# Substitutions in a minibinder against a Fibrobacter ferritin family protein

The target was a ferritin family protein from Fibrobacter sp.

Target sequence: MANVFNAGEVFGIGIQIEKNGRSFYAAAAAKTNNPSSKALFSELANWEGEHVTFFENLRDSLPGGAQQEIEYDPDNIVHLYLKSLADSMVFSSGVKTGLDGLESYSDIIKKALEMEKESVVVYTSMKEIVPENMGKSEIDKLIKEEIKHIGQLTKALNNK

Starting binder sequence: DIDSLSEAEQIGFLFSKGAKIVKAYLNGDDSVSFEEEAKGLNPKQRKALKASVTFLLVAARRLQ

Predicted structure:
Amino acid sequence: MANVFNAGEVFGIGIQIEKNGRSFYAAAAAKTNNPSSKALFSELANWEGEHVTFFENLRDSLPGGAQQEIEYDPDNIVHLYLKSLADSMVFSSGVKTGLDGLESYSDIIKKALEMEKESVVVYTSMKEIVPENMGKSEIDKLIKEEIKHIGQLTKALNNK
Amino acid sequence: DIDSLSEAEQIGFLFSKGAKIVKAYLNGDDSVSFEEEAKGLNPKQRKALKASVTFLLVAARRLQ
Repeated sequence: MANVFNAGEVFGIGIQIEKNGRSFYAAAAAKTNNPSSKALFSELANWEGEHVTFFENLRDSLPGGAQQEIEYDPDNIVHLYLKSLADSMVFSSGVKTGLDGLESYSDIIKKALEMEKESVVVYTSMKEIVPENMGKSEIDKLIKEEIKHIGQLTKALNNK
Repeated sequence: DIDSLSEAEQIGFLFSKGAKIVKAYLNGDDSVSFEEEAKGLNPKQRKALKASVTFLLVAARRLQ
């Protein structure tokens, strides 16, 4: 069927990405001893939580279809896609457990930068696949914020 | 007849094609290719298909 997947499912993927990022930054804050870096990671965890709400609001504001499509998709098709992708090893080679084996502050910051750059790529791609009236300009604002986070993390890395 | 679909329906169709390509790639299935799935698409639709493939691959990396 042509509309098995829709904008609501795309925003649901965004929700999960931001939830995973929030967990990474919360864990990084807990692991980091430097007070200013602990504060930075805690702030970024909070922003990731704001981004969860942002995508939830986008999904809820979709005209007519996406929220109803979610109600008509009781078998968790997005979940099945995510499970299929996880089983293909891309997860195991990628961003999984951003903290595994990362003991230094510098390594944690470098991993955070990788994650933020990947967010820019994924949300730029998301912007290309959603219609103009389904949050494209709002996604632009999110991308700009992710770029700001890259700047903050780059500064933190260079000011060790 | 993708051009007769609404904008939202076109997005779902192209995203489903993207998922098919990504699933085939990850399973080693050579019978599905971007160029075959892109057949008949205009330049905007091809760009959206590429974005769908990119989104799914990078999202998979982020979704532990």

All structures and effects reported here were computed, not measured.

## Trial 1: A8G, F15L, K20R

The binder substitutions were A to G at position 8, F to L at position 15 and K to R at position 20, all in helix 1. Only F15 had steady contacts, with target F5, V10 and I129. The predicted effect was stronger binding, and the variant became the parent sequence. L15 kept target F5 and I129, G8 grazed F5, R20 made no steady contact, and binder V58 gained target V121. The smaller residues at positions 8 and 15 may have let the binder settle closer.

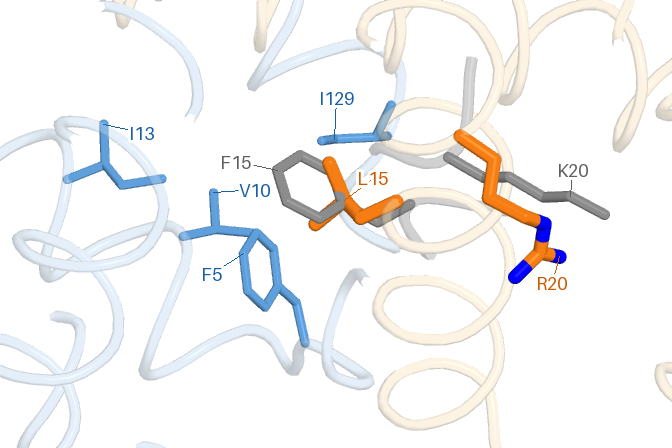
F15L and K20R beside target F5, V10, I13 and I129, with old side chains gray, new ones orange and target residues blue. Dashes in these pictures mark polar contacts in a single prediction; the discussion ignores those that don't recur across predictions.

## Trial 2: G12F, R62I

This trial changed G to F at position 12 and R to I at position 62. G12 had grazed target F5, while R62, in helix 3, lay against I17, M115 and E118 and hydrogen-bonded to S119 and the M115 backbone. Predicted affinity fell, and the parent sequence was retained. F12 met target F5 and N6, and I62 met I17, E118 and V122. Losing the arginine's hydrogen bonds possibly outweighed the added packing.

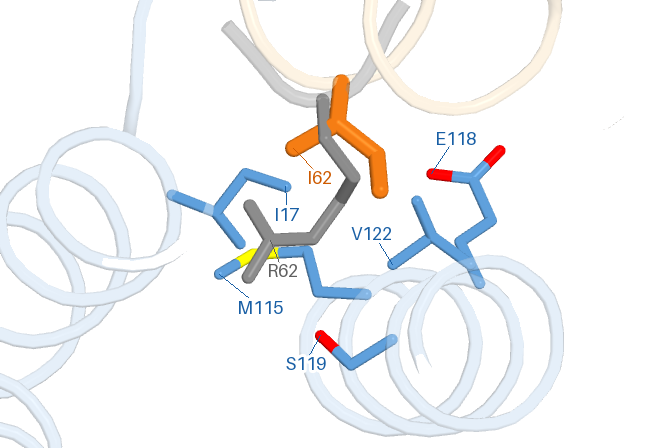
R62I beside target I17, M115, E118 and S119.

## Trial 3: G12A, A19L, S52A

The substitutions were G to A at position 12, A to L at position 19 and S to A at position 52. G12 and S52 had brushed target F5 and I129, respectively, and A19 had no steady partner. The modelled interaction suffered, and the variant was dropped. L19 reached target I77, V78 and Y81, while both alanines made only marginal contact. These contacts did not explain the loss.

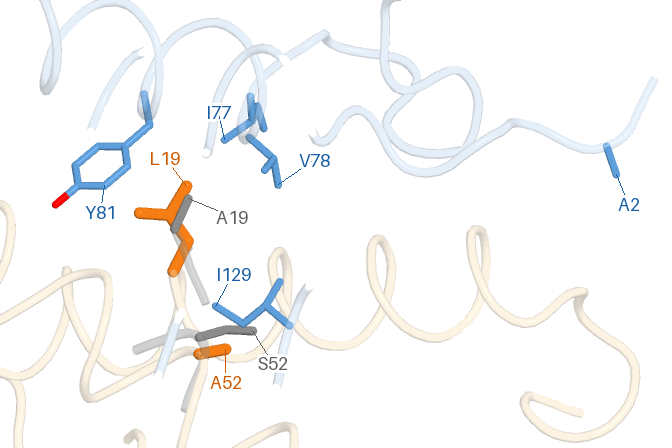
A19L and S52A beside target I77, V78, Y81 and I129.

## Trial 4: L15F

L to F at position 15 restored the starting residue where leucine had touched target F5 and I129. The prediction was reduced binding, so leucine stayed. F15 contacted target V10, V78 and I129, but binder V58 lost target V121, and binder R61 lost its salt bridge to E114. The bulkier ring may have shifted helix 3.

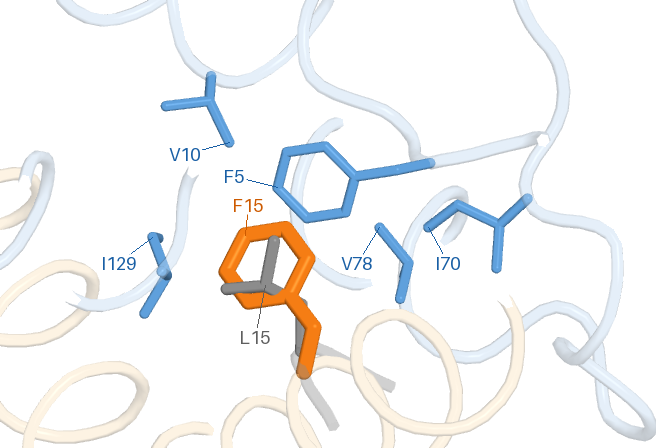
L15F beside target F5, V10, V78 and I129.

## Trial 5: L26Q

L to Q at position 26 replaced a residue without steady target contact. Binding was expected to be neither stronger nor weaker, and the parent sequence stood. Q26 only skimmed target Y81, suggesting a peripheral site that tolerated a polar group. Elsewhere, contacts were both gained and lost.

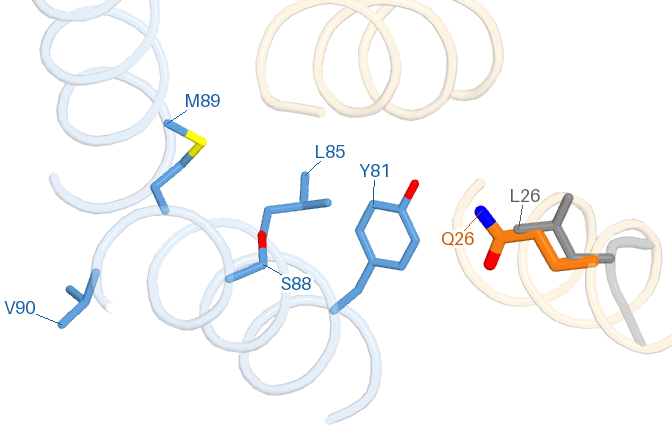
L26Q beside target Y81, L85 and S88.

## Trial 6: V58L, A59L, R62Q

Helix 3 received V to L at position 58, A to L at position 59 and R to Q at position 62. V58 had rested on target E118, V121 and V122, A59 had grazed I13 and V122, and R62 had bonded to M115 and S119. The variant showed a large loss in predicted affinity and was discarded. It could not be placed reliably on the target, so crowding and lost hydrogen bonds were only possible causes.

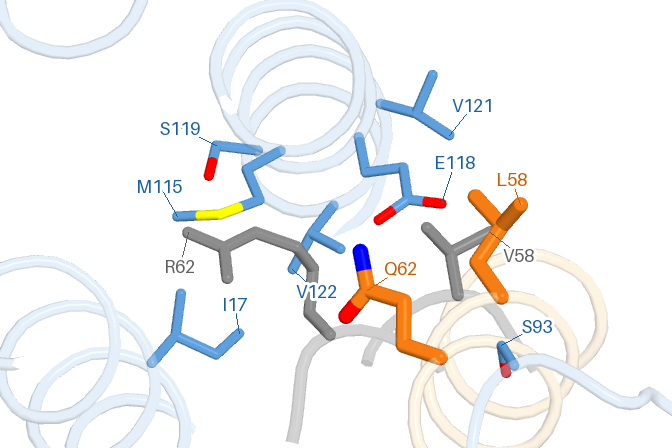
R62Q and V58L laid onto the parent's pose, beside target M115, E118, S119 and V122.

## Trial 7: A19M, S52H

This trial paired A to M at position 19 with S to H at position 52. A19 had lacked steady contact, and S52 had brushed target I129. The computed interaction suffered greatly, and neither was kept. No dependable binding mode emerged; one or both sites may have lacked room for a larger residue.

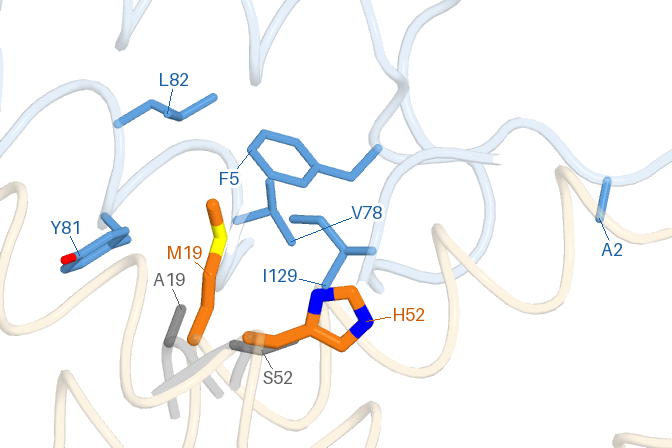
A19M and S52H beside target V78, Y81, L82 and I129.

## Trial 8: F55A

F to A at position 55 removed a ring nestled among target V10, I13, V122 and M126. The prediction was sharply reduced binding, so phenylalanine stayed. The variant had no reliable placement. This single substitution suggested that the ring anchored the binder in a hydrophobic patch that a methyl group could not fill.

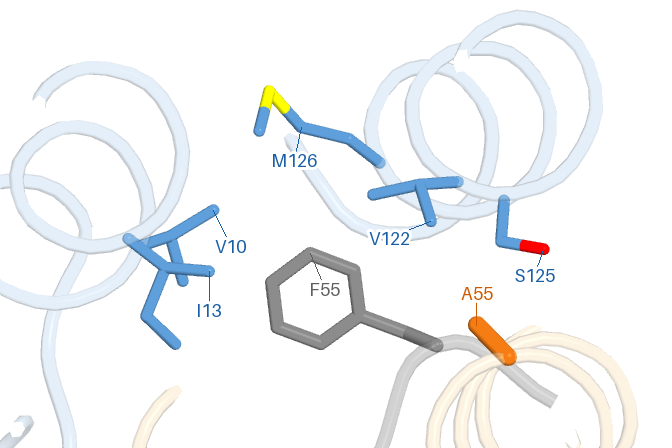
F55A laid onto the parent's pose, beside target V10, I13, V122 and M126.

## Trial 9: A60D, L63W

The substitutions were A to D at position 60 and L to W at position 63. A60 had grazed target L85, and L63 had lain against Q16 and I17. The expected effect was much weaker binding, and both were dropped. The complex was too uncertain to interpret, though a carboxylate beside leucine or an oversized indole could have been responsible.

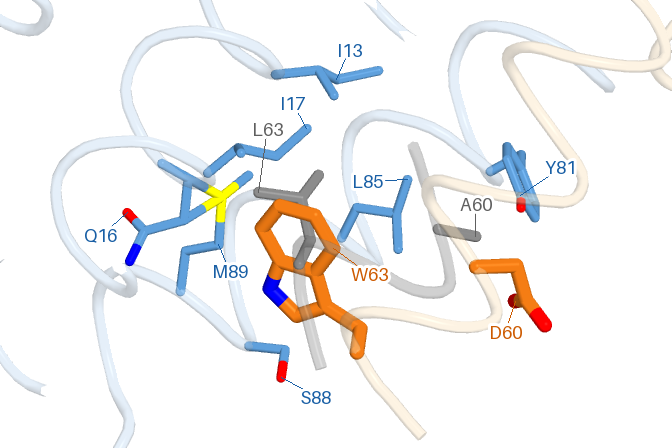
L63W and A60D beside target Q16, I17 and L85.

## Trial 10: G12M, A19L, F55I

This trial changed G to M at position 12, A to L at position 19 and F to I at position 55. Only F55 had substantial contacts, in the target patch around V10 and M126. Predicted affinity fell far below that of the parent sequence, which was retained. No convincing placement emerged. Loss of the ring was a plausible cause, as in trial 8, but was not isolated here.

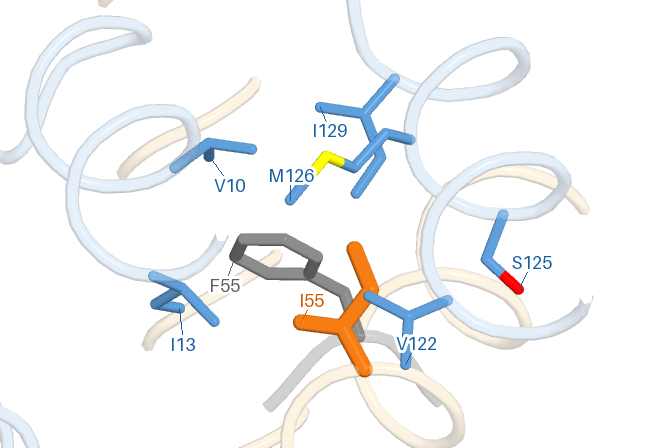
F55I beside target V10, I13, V122 and M126.

## Trial 11: A59D, R62L, Q64W

The substitutions were A to D at position 59, R to L at position 62 and Q to W at position 64. A59 had skimmed target I13 and V122, R62 had bonded to M115 and S119, and Q64 had no steady partner. The modelled interaction suffered severely, and none was kept. The binder's position was unresolved; burying a charge or removing the arginine's hydrogen bonds may have contributed.

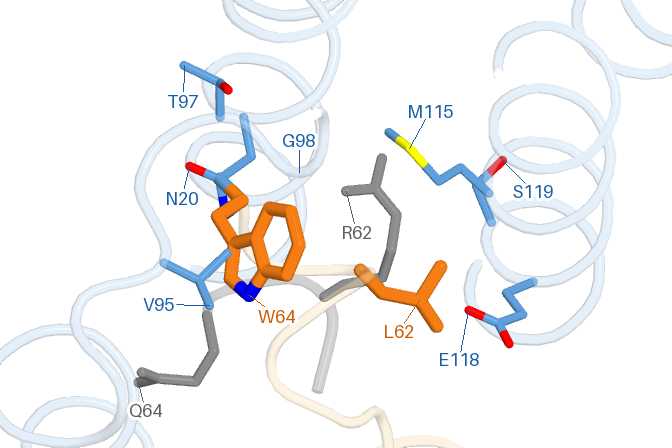
R62L and Q64W beside target N20, M115, E118 and S119.

## Trial 12: I11M, G12H

Helix 1 received I to M at position 11 and G to H at position 12. I11 had contacted target I129 and P131, and G12 had grazed F5. The prediction was enhanced binding, and both entered the parent sequence. M11 reached target A7, V10 and V130, while H12 lay against F5 and N6 and hydrogen-bonded to N6. Flexible methionine and a polar ring plausibly suited this mixed surface, although their contributions were not separated.

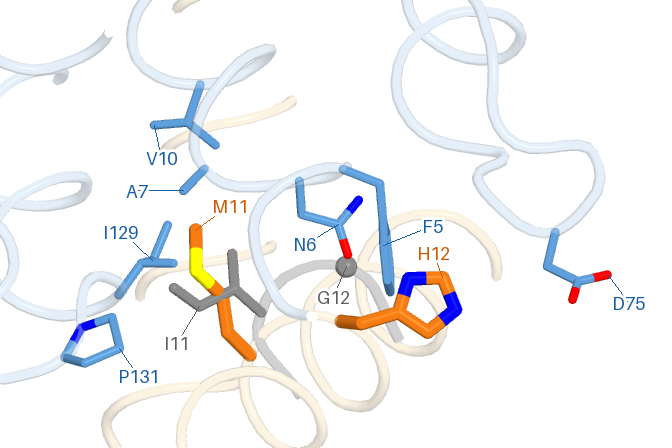
I11M and G12H beside target F5, N6, A7 and V10.

## Trial 13: G8S, A51P

This trial paired G to S at position 8 with A to P at position 51. G8 had no steady partner, whereas A51 sat against target S125 and E128. Binding was expected to be much weaker, and both were dropped. S8 hydrogen-bonded to target Q68 and P51 kept alanine's partners, but binder K47 lost its packing against E128. Proline, lacking a backbone NH, may have distorted helix 3.

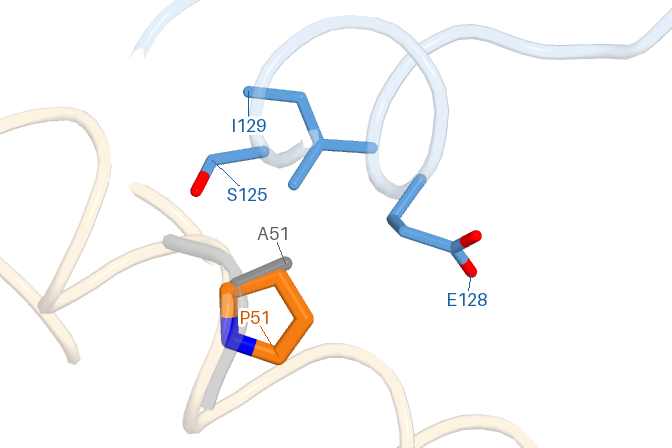
A51P beside target S125, E128 and I129.

## Trial 14: L56Y

L to Y at position 56 replaced a residue touching target Y81 and L82. The variant showed a large loss in predicted affinity, so leucine stayed. Y56 added target I13, but binder M11, A51 and R61 lost packing against V10, S125 and E118, respectively. The larger ring probably wedged the surfaces apart.

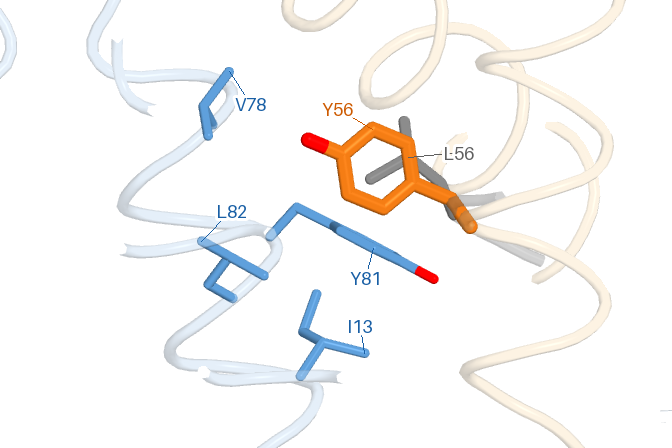
L56Y beside target I13, Y81 and L82.

## Trial 15: L15S, V22F, A48R

The substitutions were L to S at position 15, V to F at position 22 and A to R at position 48. L15 had contacted target N6, V78 and I129, V22 had touched Y81, and A48 had brushed E128 and I129. The computed interaction suffered, and the parent sequence stood. F22 spread over target V78, Y81 and L82, and R48 bonded to the E128 backbone, but S15 had no steady contact. Losing leucine's hydrophobic packing may have outweighed those gains.

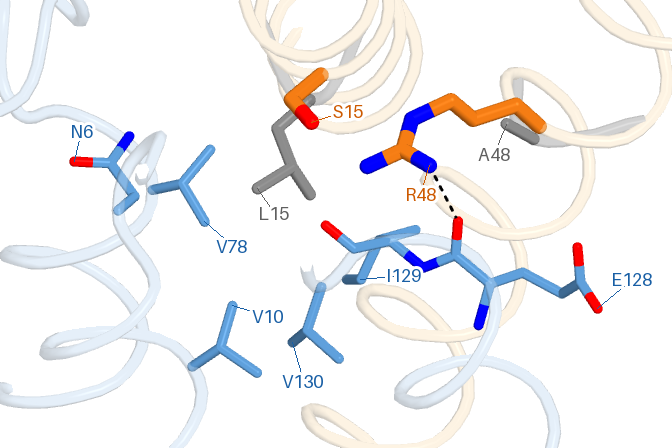
L15S and A48R beside target N6, V78, E128 and I129.

## Trial 16: A48K

A to K at position 48 lengthened a residue that had scarcely reached target E128 and I129. The prediction was enhanced binding, and lysine was carried forward. K48 lay near the like-charged target K136, so its contacts did not explain the gain.

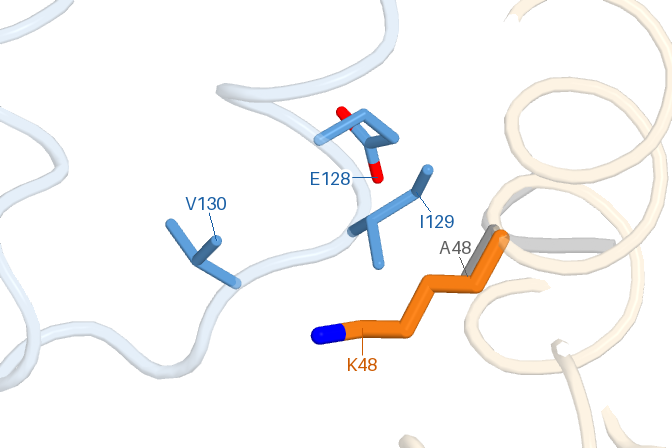
A48K beside target E128, I129 and V130.

## Trial 17: A51P, L56K

This trial combined A to P at position 51 with L to K at position 56. A51 had touched target S125 and E128, and L56 had touched Y81. The predicted effect was far weaker binding, and neither was kept. The binder sat differently, with neither new residue in steady contact. Helix distortion and a charge at a hydrophobic site were both plausible causes.

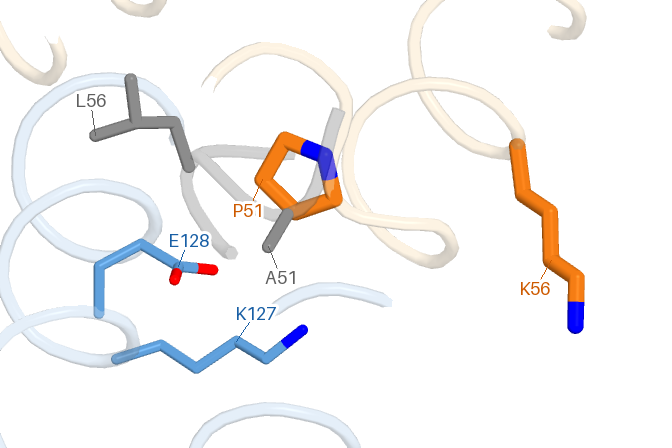
A51P and L56K with the old binder laid onto the new pose, beside target K127 and E128.

## Trial 18: E9A, A51E, R61H

The substitutions were E to A at position 9, A to E at position 51 and R to H at position 61. E9 had no steady partner, A51 had touched target S125 and E128, and R61 had formed a salt bridge with E118. Predicted affinity dropped steeply, and the parent sequence was retained. A9 remained unengaged, E51 lay against target S125 and E128, and H61 offered E118 only a hydrogen bond. Repulsion between glutamates and the lost salt bridge may both have mattered.

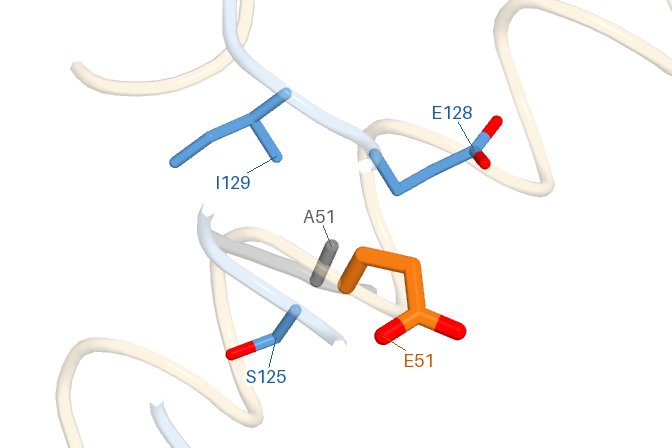
A51E beside target S125, E128 and I129.

## Trial 19: E7I, G8Y, A60K

This trial changed E to I at position 7, G to Y at position 8 and A to K at position 60. E7 had contacted target P131, G8 had grazed F5 and P131, and A60 had touched L85. The modelled interaction benefited, and all three were kept. I7 and K60 retained their predecessors' partners, while Y8 covered target P131 and M134 and hydrogen-bonded to N133. Binder R62 traded its bond to the target M115 backbone for bonds to N20 and the I17 backbone. Fuller coverage of the P131 loop may have helped, but no substitution was isolated.

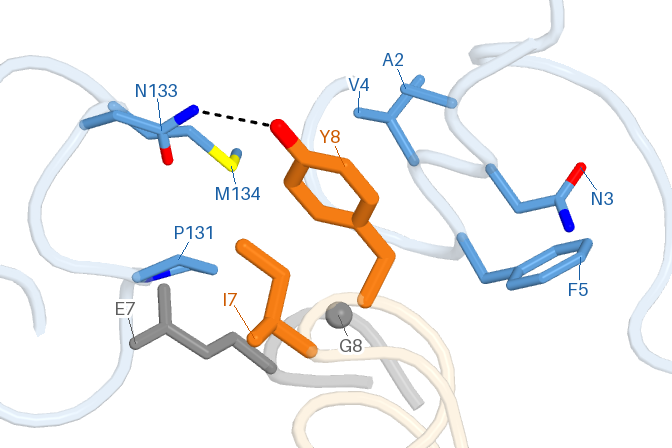
G8Y and E7I beside target P131, N133 and M134.

## Final design and interface preferences

The best design combined the substitutions of trials 1, 12, 16 and 19 and was predicted to bind far better than the starting binder.

Final binder sequence: DIDSLSIYEQMHFLLSKGARIVKAYLNGDDSVSFEEEAKGLNPKQRKKLKASVTFLLVAKRRLQ

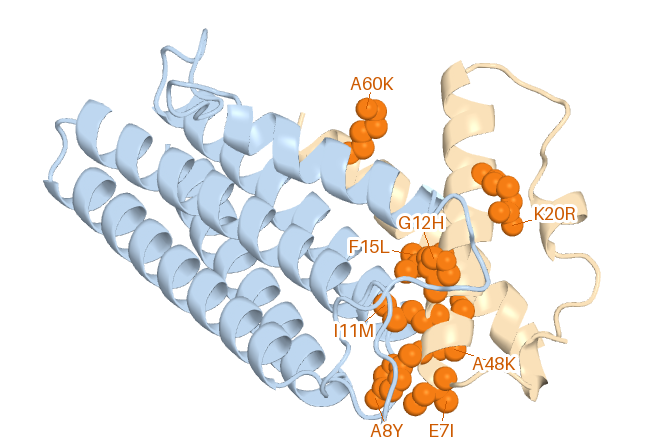
The final complex, with the target pale blue, the binder pale orange and side chains that differ from the start as orange spheres.

In binder helix 3, the predictions favored aromatic F55 in the target's hydrophobic patch, small A51 against S125 and E128, and moderately sized aliphatic residues at positions 56, 58 and 63. Basic K47 and R61 paired with target E128 and E118, R62 supplied packing and hydrogen bonds, and lysine was preferred to alanine at position 48. In helix 1, they favored leucine over phenylalanine at position 15, with hydrophobic I7 and M11 beside the hydrogen-bonding rings of Y8 and H12, which engaged target loops.

The clearest changes to avoid were removing the ring at position 55 and introducing tyrosine at 56. On evidence from combined substitutions only, the predictions also disfavored proline or glutamate at 51, aspartate at 59 or 60, larger residues at 19, and replacement of the arginines at 61 and 62.